# Fitting a nanobody to a cold shock protein

How does a binder grip a surface where acidic side chains lie among aromatic and aliphatic ones? Covering a nonpolar patch is usually favorable, but covering a carboxylate strips away its water, a cost that hydrogen bonds or opposite charges must repay. A cold shock protein from Rubellimicrobium poses this problem across its strands and loops.

Target sequence: MAQKVVCYVIESLDNGPAFAVRQDNDQQVYIPKAQAEELNLVEFDEVEAIIVANTIQPDKTPWFAIKTRRLAGAT

Starting nanobody: QVQLVESGGGLVQAGGSLRLSCAASGFTYKHYIMRWYRQAPGKEREWVAAINGVSGNTYYADSVKGRFTISRDNAKNTVYLQMNSLKPEDTAVYYCNVLILRRRRDFLNYWGQGTQVTVSA

Folding the sequences together gives this model.
């Protein structure tokens, strides 16, 4: 079942996927390479993701982002 | 050592307001999120609101949007939760939390002891 959540990027691999932590329960989210590169995600970015259960490697990243957008900072 | 101290809880009638405070001390981390959670008897703890310590962005659970406002005092490591239009469903122990973001998939949590909010019909 898809859900919309806010996450914080905690790792962005060069030419690879990103990983984020959910705001609400601290579980980790896998963000595929295509999305991470399109958005130019960096560590500590705030994002909103549509997530589904990760059926491939659920033990470390129980969630998989099917769509992601960067949230603007309010400085 | 990190300490989080909540205050401001109490008993209030439905429709009323309360303001919770969370004083944070003992940490020097740059990237952190201050959060409020709540736990009603017999239920799992749930996230309520968050404010990013760097960006200042605020976020709310759907159940409290438009009624609760999280803010912080720029001069202090103190975060507030202004709770308006309170409902009996808001009755819970409210916990302050800080999420410390660190590189390479590292993050830390610290929790306060909680403050009781009771909303009577």
């Amino acid at each position: 079942m898809a859900q919309k959540v806010v996450c914080y990027v905690i790792e962005s691999l060069d030419n690879g996927p990103a990983f984020a932590v959910r705001q609400d329960n601290d579980q980790q989210v896998y963000i595929p390479k295509a999305q991470a590169e399109e958005l130019n995600l960096v560590e500590f970015d705030e994002v909103e993701a549509i997530i589904v259960a990760n059926t491939i490697q659920p033990d470390k990243t129980p969630w998989f982002a099917i769509k992601t957008r960067r949230l603007a900072g309010a400085t | 050592q990190v300490q989080l101290v909540e205050s401001g809880g109490g008993l209030v009638q439905a429709g009323g307001s309360l303001r919770l405070s969370c004083a944070a001390s003992g940490f020097t981390y740059k990237h952190y999120i201050m959060r409020w959670y709540r736990q009603a008897p017999g239920k799992e703890r749930e996230w309520v609101a968050a404010i990013n310590g760097v960006s200042g962005n605020t976020y709310y659970a759907d159940s409290v949007k438009g009624r609760f406002t999280i803010s912080r005092d720029n001069a202090k490591n103190t975060v507030y939760l202004q709770m308006n239009s309170l409902k009996p469903e808001d009755t819970a122990v409210y916990y302050c939390n800080v999420l410390i973001l660190r590189r390479r998939r590292d993050f830390l949590n610290y929790w306060g002891q909680g403050t009781q909010v009771t909303v009577s019909a």

All structures and outcomes here are computed predictions about the interface, not measurements. Residues are numbered sequentially along each chain, not by an antibody scheme. Mutations are always in the binder, and each variant is made from the running best, which it replaces only if it improves on it.

## CDR2 and the CDR3 flank

In the starting design, N57 in CDR2 hydrogen-bonds to target E46 and the target backbone at A72 and A74. Y59 also bonds to E46, and N109 in CDR3 to target D26. What do N57G, Y59F and N109L do?

The modelled interface deteriorates. G57 makes no lasting contact, while F59 and L109 still rest against the acids but cannot bond to them. Covering carboxylates without supplying donors is the likely cost.

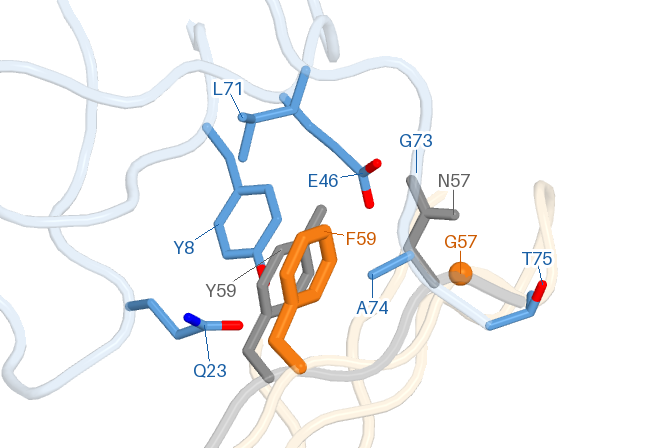
Y59F and N57G near target Q23, E46 and L71, with old side chains gray, new ones orange and target residues blue. The close-ups each come from a single predicted structure, whose polar contacts are dashed; the text follows the consensus of the predictions, so the two can differ.

N52, like N57, bonds to target E46, and F107 covers target I10, V21, D26 and Q28. How do N52S, N57L and F107K fare?

They are predicted to destabilize the complex greatly. S52 keeps its bond, but L57 touches only target L71 and K107 only V21. Binder R104 also loses its backbone hydrogen bond to I10, suggesting that CDR3 is unseated.

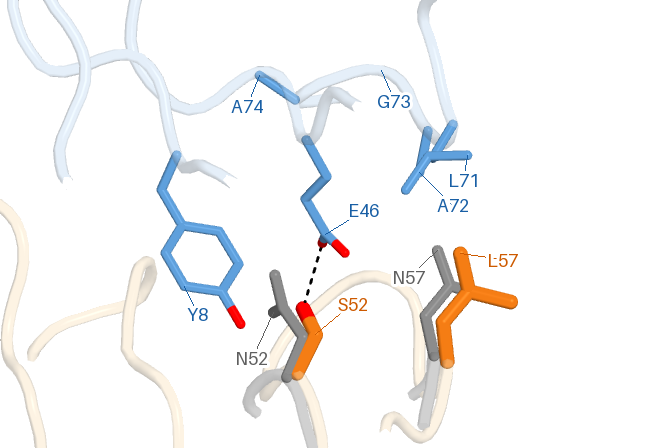
N57L and N52S beside target E46, L71 and A74.

## CDR1 and the central strands

H31 lies against target F44, I33 against target Y8, and N109 bonds to target D26. What follows from H31S, I33S and N109G?

This variant is predicted to be damaging. S31 only grazes F44, S33 meets F44 in place of Y8, and G109 has no stable partner. The smaller residues probably cover the aromatic patch less well.

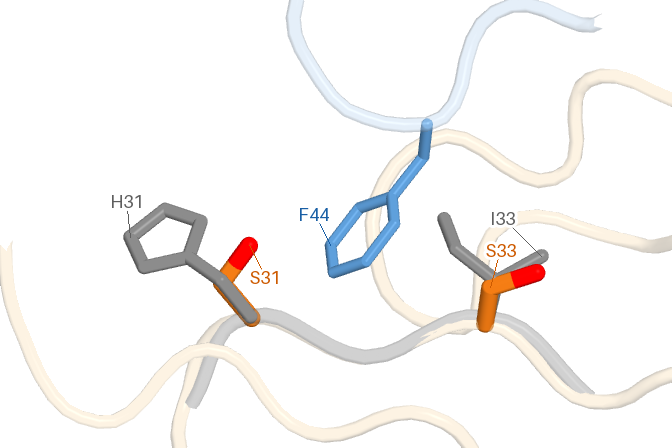
I33S and H31S near target F44, with the old binder laid onto the new pose.

R35 forms a salt bridge with target D26 and bonds to the backbone of target Q23. G56 skims target A74, and R104 pairs backbones with target I10. What about R35Q, G56A and R104Y?

The modelled interface deteriorates sharply, and no reliable binding arrangement emerges. Neutral glutamine cannot make the salt bridge, a plausible cause, though the other mutations may contribute.

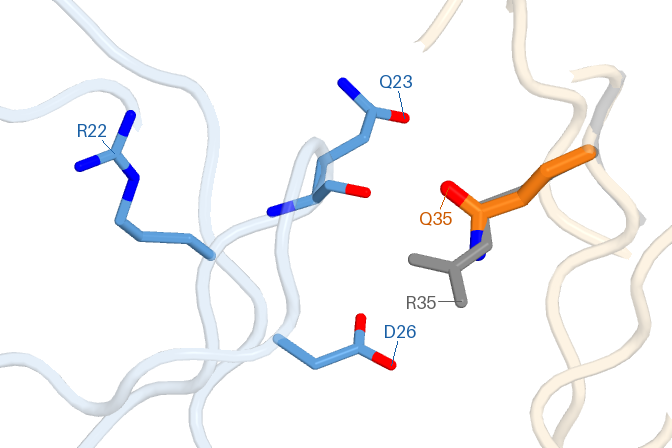
R35Q near target R22, Q23 and D26, with the variant laid onto the earlier pose.

A50 shares target Q23 with R35, while S55 bonds to target E46. What happens with R35N, A50I and S55L?

The prediction is strong destabilization, with the binder's placement uncertain. Removing partners of both target D26 and E46 may be responsible, but there are no dependable contacts to check.

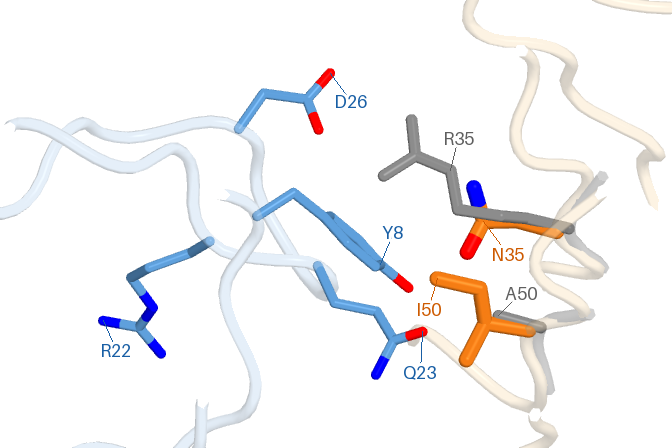
R35N and A50I near target Y8, Q23 and D26, with the variant laid onto the earlier pose.

## CDR3 along the target's strands

R103 forms a salt bridge with target E43 and leans on target F44. R104 and F107 meet target I10, and S55 bonds to target E46. What do S55D, R103G, R104L and F107Y produce?

They are predicted to be severely damaging, and the model finds no convincing fit. Plausibly, D55 repels E46 while glycine abandons E43.

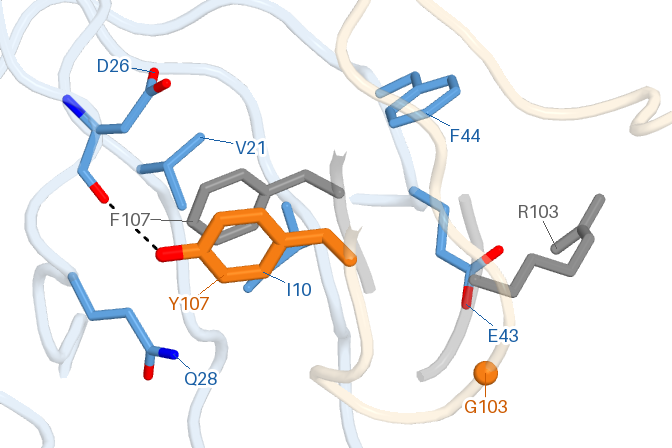
F107Y and R103G with target I10, V21, E43 and F44.

Y59 bonds to target E46, N109 bonds to target D26, and F107 spans target I10, V21, D26 and Q28. How does the complex respond to Y59F, F107Y and N109Y?

Its predicted stability falls steeply. F59 and Y109 touch their acids without bonding, Y107 keeps only I10 and V21, and binder R104 loses its backbone bond. Aromatic packing apparently cannot replace these polar links.

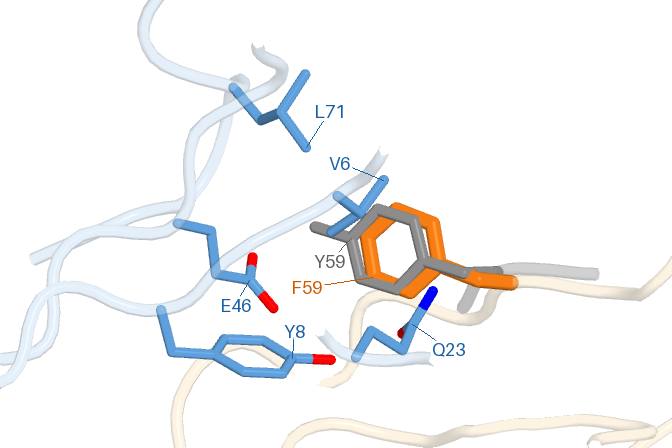
Y59F among target V6, Q23, E46 and L71.

I33 touches target Y8 and R103 pairs with target E43. R105 lies along target I10, E11 and F19, bonding to the I10 backbone and target Q28. What comes of I33P, R103N and R105Y?

The complex is predicted to be destabilized. P33 retains Y8, but N103 leaves E43 and Y105 moves to target K60. Binder L101 loses its aromatic contacts and R35 its salt bridge, which suggests a shift of the whole binder.

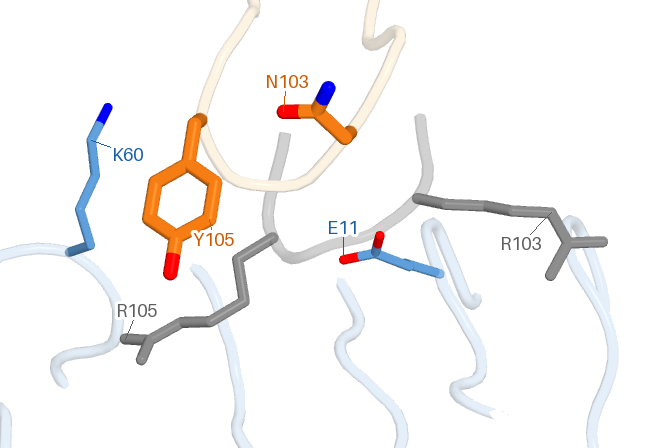
R105Y and R103N near target E11 and K60, with the old binder laid onto the new pose.

## CDR2 around target E46

G53 has no regular partner, N57 bonds to target E46 and the backbone of the target's tail, and N109 bonds to target D26. What is the effect of G53R, N57R and N109T?

The modelled interface improves, and this variant becomes the running best. R57 lies against E46 and target L71, R53 stays clear of the target, and T109 only brushes D26. With hydrogen bonds lost, the contacts do not readily explain the gain; added positive charge near an acidic surface may help.

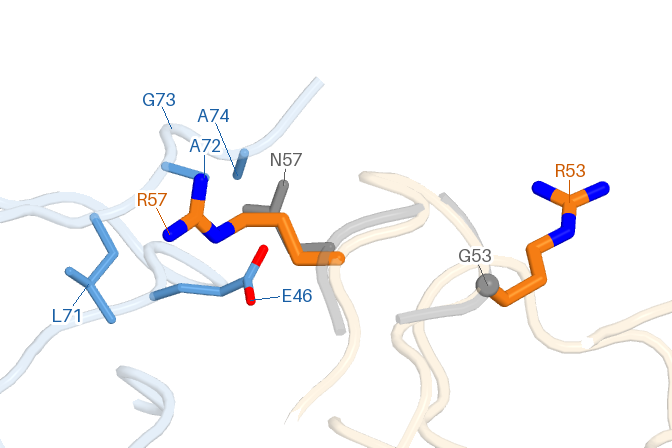
N57R and G53R with target E46, L71 and A74.

R35 holds target Q23 and D26. S55 and Y59 bond to target E46, with Y59 also covering target V6, Q23 and L71. How do R35K, S55G and Y59Q compare?

They are predicted to be highly damaging. K35 keeps Q23 but loses the salt bridge, neither G55 nor Q59 bonds to E46, and Q59 leaves L71. A new salt bridge from binder R57 to E46 seems too little compensation.

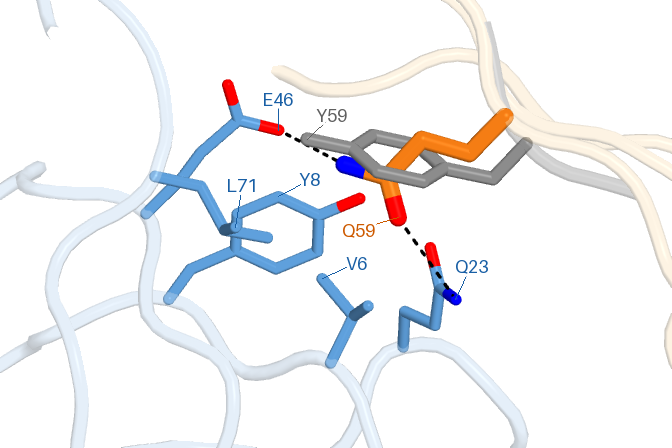
Y59Q among target V6, Q23, E46 and L71.

## CDR3 and its neighboring loops

N52 bonds to target E46, and F107 covers target I10, V21, D26 and Q28. R102 and D106 only graze I10, with R102 also near target F44. What do N52A, R102L, D106S and F107P bring?

They are predicted to stabilize the complex, and all join the running best. A52, L102 and S106 make only glancing contact, and P107 keeps V21. Binder R104 gains a salt bridge to target E43, though R105 loses its backbone bond to I10. Proline may favorably reshape the loop, but no single mutation can be credited.

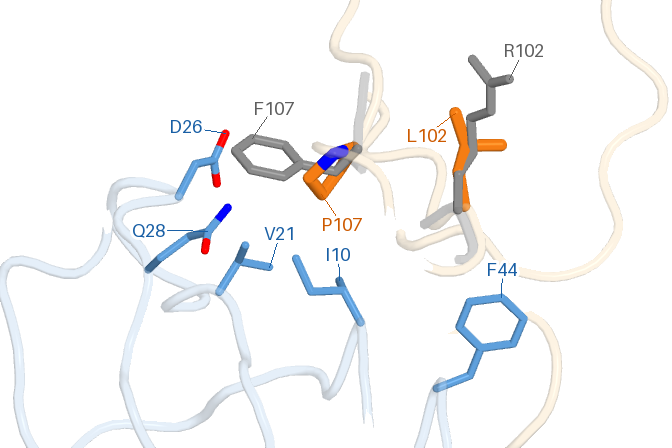
F107P and R102L near target I10, V21 and F44.

A52 now skims target E46, Y59 bonds to it while covering target V6 and L71, and L99 rests on target Y8. What about A52M, Y59H and L99F?

The modelled interface deteriorates markedly. M52 reaches Y8 while F99 moves to target V21. H59 keeps the E46 bond but loses L71, and binder S55 releases E46. The added bulk at 52 and 99 may disturb the central fit.

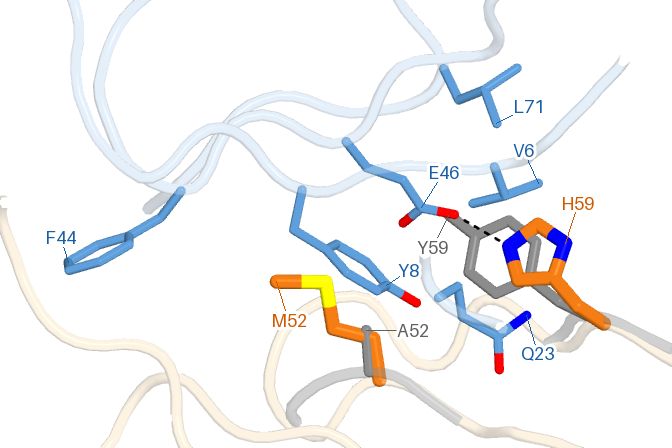
Y59H and A52M with target V6, Y8, E46 and L71.

I33 meets target Y8, V54 brushes the target's tail, and S106 grazes target Q28. R104 engages target I10, E11 and E43. What results from I33T, V54F, R104K and S106K?

A large destabilization is predicted. T33 adds a hydrogen bond to Y8, F54 reaches target T75, and K106 stays peripheral. K104 keeps I10 and E11 but loses the E43 salt bridge, which may outweigh those gains.

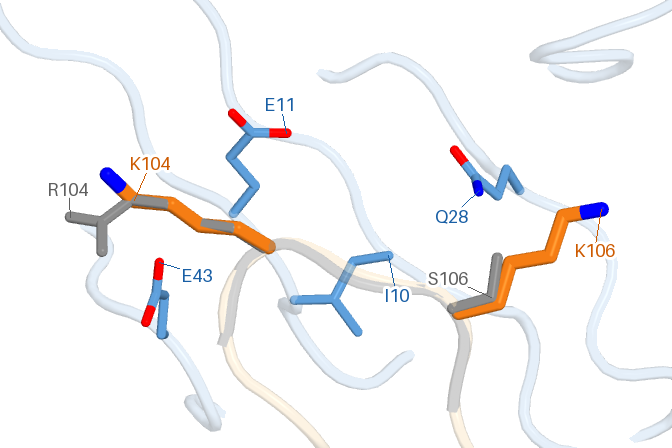
R104K and S106K near target I10, E11, Q28 and E43.

## Target Y8 and the surrounding acids

R35 bridges to target D26, S55 bonds to target E46, and L99 touches target Y8. What do the chemically similar replacements R35K, S55T and L99I do?

Together they are predicted to be very damaging. K35 and T55 preserve their polar contacts, but I99 trades Y8 for D26, and binder R104 loses its salt bridge. Moving a hydrocarbon from an aromatic ring to a carboxylate is probably part of the cost.

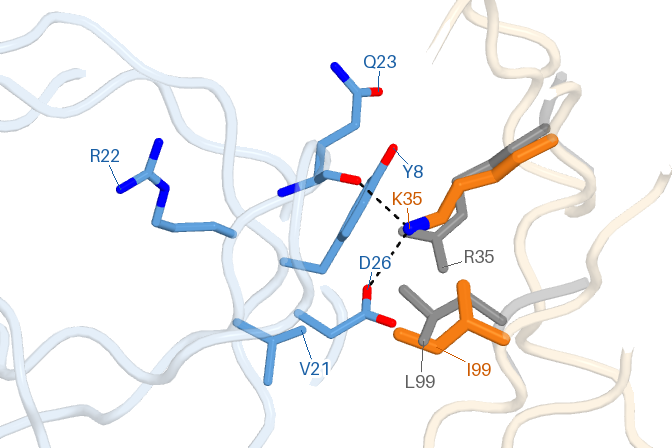
R35K and L99I among target Y8, Q23 and D26.

I33 and L99 share target Y8, R57 rests on target L71, and R104 links to target I10 and E43. How do I33Y, R57W, L99M and R104N fare?

The modelled interface deteriorates badly, leaving no trustworthy pose. Crowding at Y8 and the missing charge at 104 are possible reasons that contacts cannot confirm.

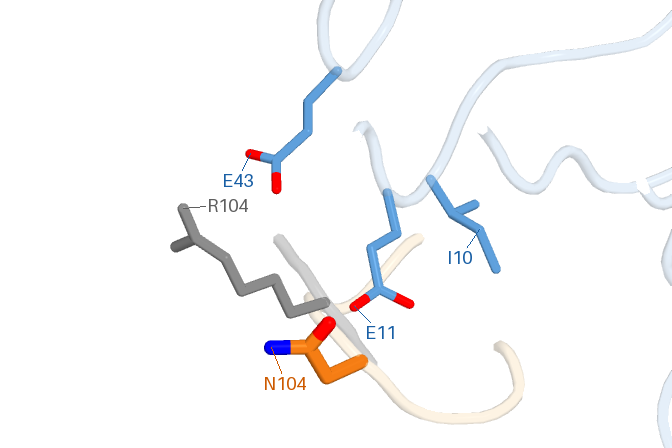
R104N beside target I10, E11 and E43.

R35 pairs with target D26, R103 pairs with target E43, and R57 touches target L71. What follows R35P, R57K and R103L?

The complex is predicted to be much less stable, and the binder cannot be placed with confidence. Neither proline nor leucine can form a salt bridge, and proline may also distort the binder's strand.

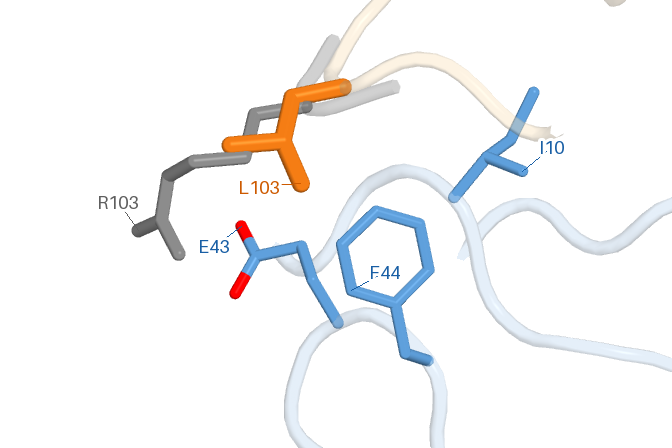
R103L near target I10, E43 and F44.

## CDR2 and the surface near target L71

Y59 bonds to target E46 and covers target V6 and L71. I33 touches target Y8, P107 touches target V21, and R105 skims target I10. What happens with I33V, Y59R, R105G and P107E?

This variant is predicted to be strongly damaging. V33 keeps Y8 and G105 gains a backbone bond to I10, but R59 leaves E46 and L71, and E107 makes only faint contact. Lost packing, along with the loss of binder R104's salt bridge, probably dominates.

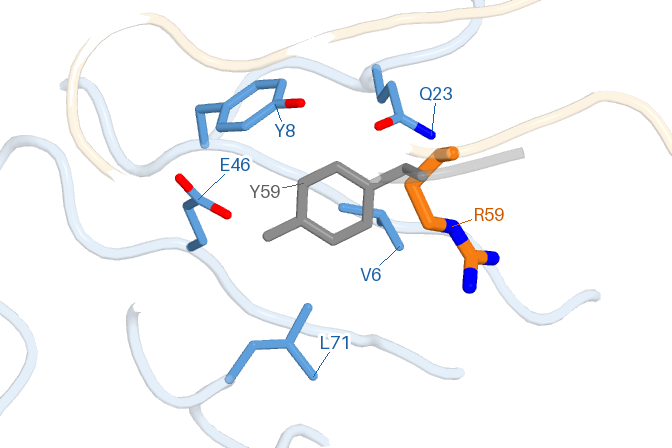
Y59R among target V6, Q23, E46 and L71.

With Y59 on target V6, E46 and L71, L99 on target Y8, and R103 bridging to target E43, what do Y59L, L99D and R103K change?

The modelled interface deteriorates greatly. L59 lets go of E46 and L71, D99 leaves Y8, and K103 touches E43 without a salt bridge. Binder R35 also loses its bridge to target D26, perhaps because D99 puts a competing acid nearby.

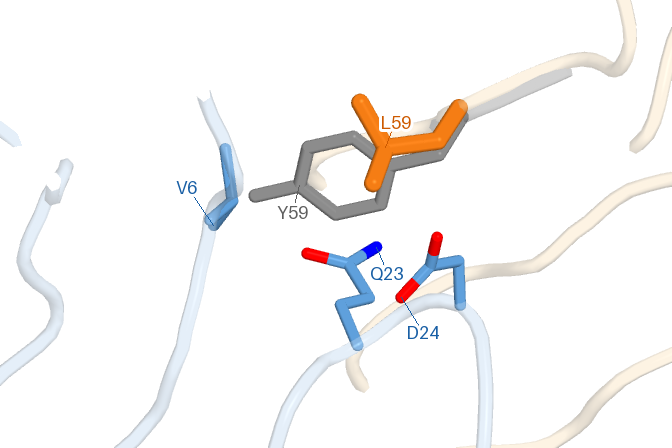
Y59L near target V6, Q23 and D24, with the old binder laid onto the new pose.

H31 lies on target F44 and S55 bonds to target E46, while L102 brushes target I10 and F44, and S106 target Q28. What is the result of H31Q, S55R, L102S and S106D?

They are predicted to destabilize the complex heavily. Q31 and S102 keep similar contacts, but R55 leaves E46 to graze target A74, and D106 has no settled partner. Binder R104 loses its backbone bond and salt bridge, so the harm probably spans CDR2 and CDR3.

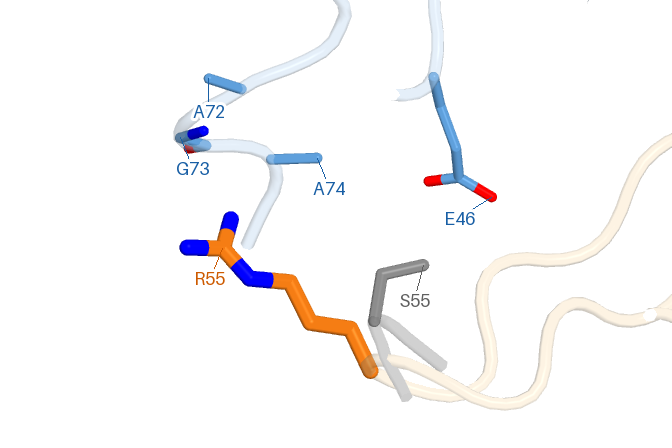
S55R near target E46, A72 and A74.

## The whole interface

The overall best design carries G53R, N57R and N109T together with N52A, R102L, D106S and F107P. Its interface is confidently modelled and predicted to be far better than the starting one.

Final sequence: QVQLVESGGGLVQAGGSLRLSCAASGFTYKHYIMRWYRQAPGKEREWVAAIARVSGRTYYADSVKGRFTISRDNAKNTVYLQMNSLKPEDTAVYYCNVLILLRRRSPLTYWGQGTQVTVSA

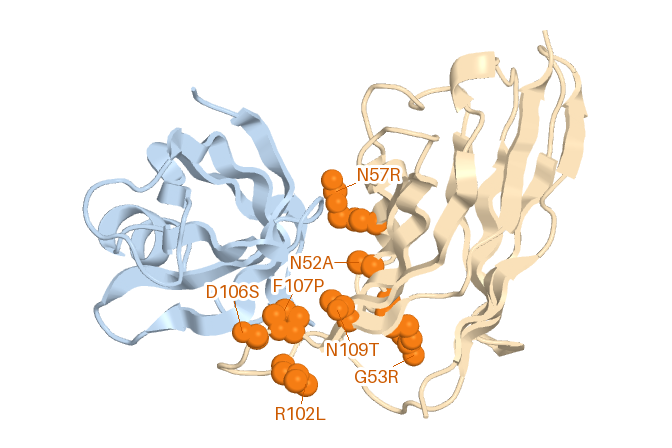
The final complex, with the target pale blue, the binder pale orange and side chains that differ from the start as orange spheres.

What does this target want from a binder? Mutations always came in groups, so each preference is an inference. The predictions favor a nonpolar center, with binder I33, L99 and L101 on target Y8, and H31 and L101 on target F44. Around it, they favor partners for the acids: arginine at 35 for target D26, arginines at 103 and 104 for target E43, and the hydroxyls of S55 and Y59 for target E46. Of the residues tried at 59, only tyrosine both bonds to E46 and covers target L71. Framework Y37 and W47 support target Q23, and the backbone at 104 pairs with target I10.

Binder positions 52, 53, 57, 102, 106, 107 and 109 allow change in the right combination, including arginine at 57 and proline at 107. The predictions disfavor replacing the salt-bridging arginines, even with lysine, reshaping the side chains on target Y8, removing the hydroxyls that face target E46, and adding acids opposite this already acidic surface.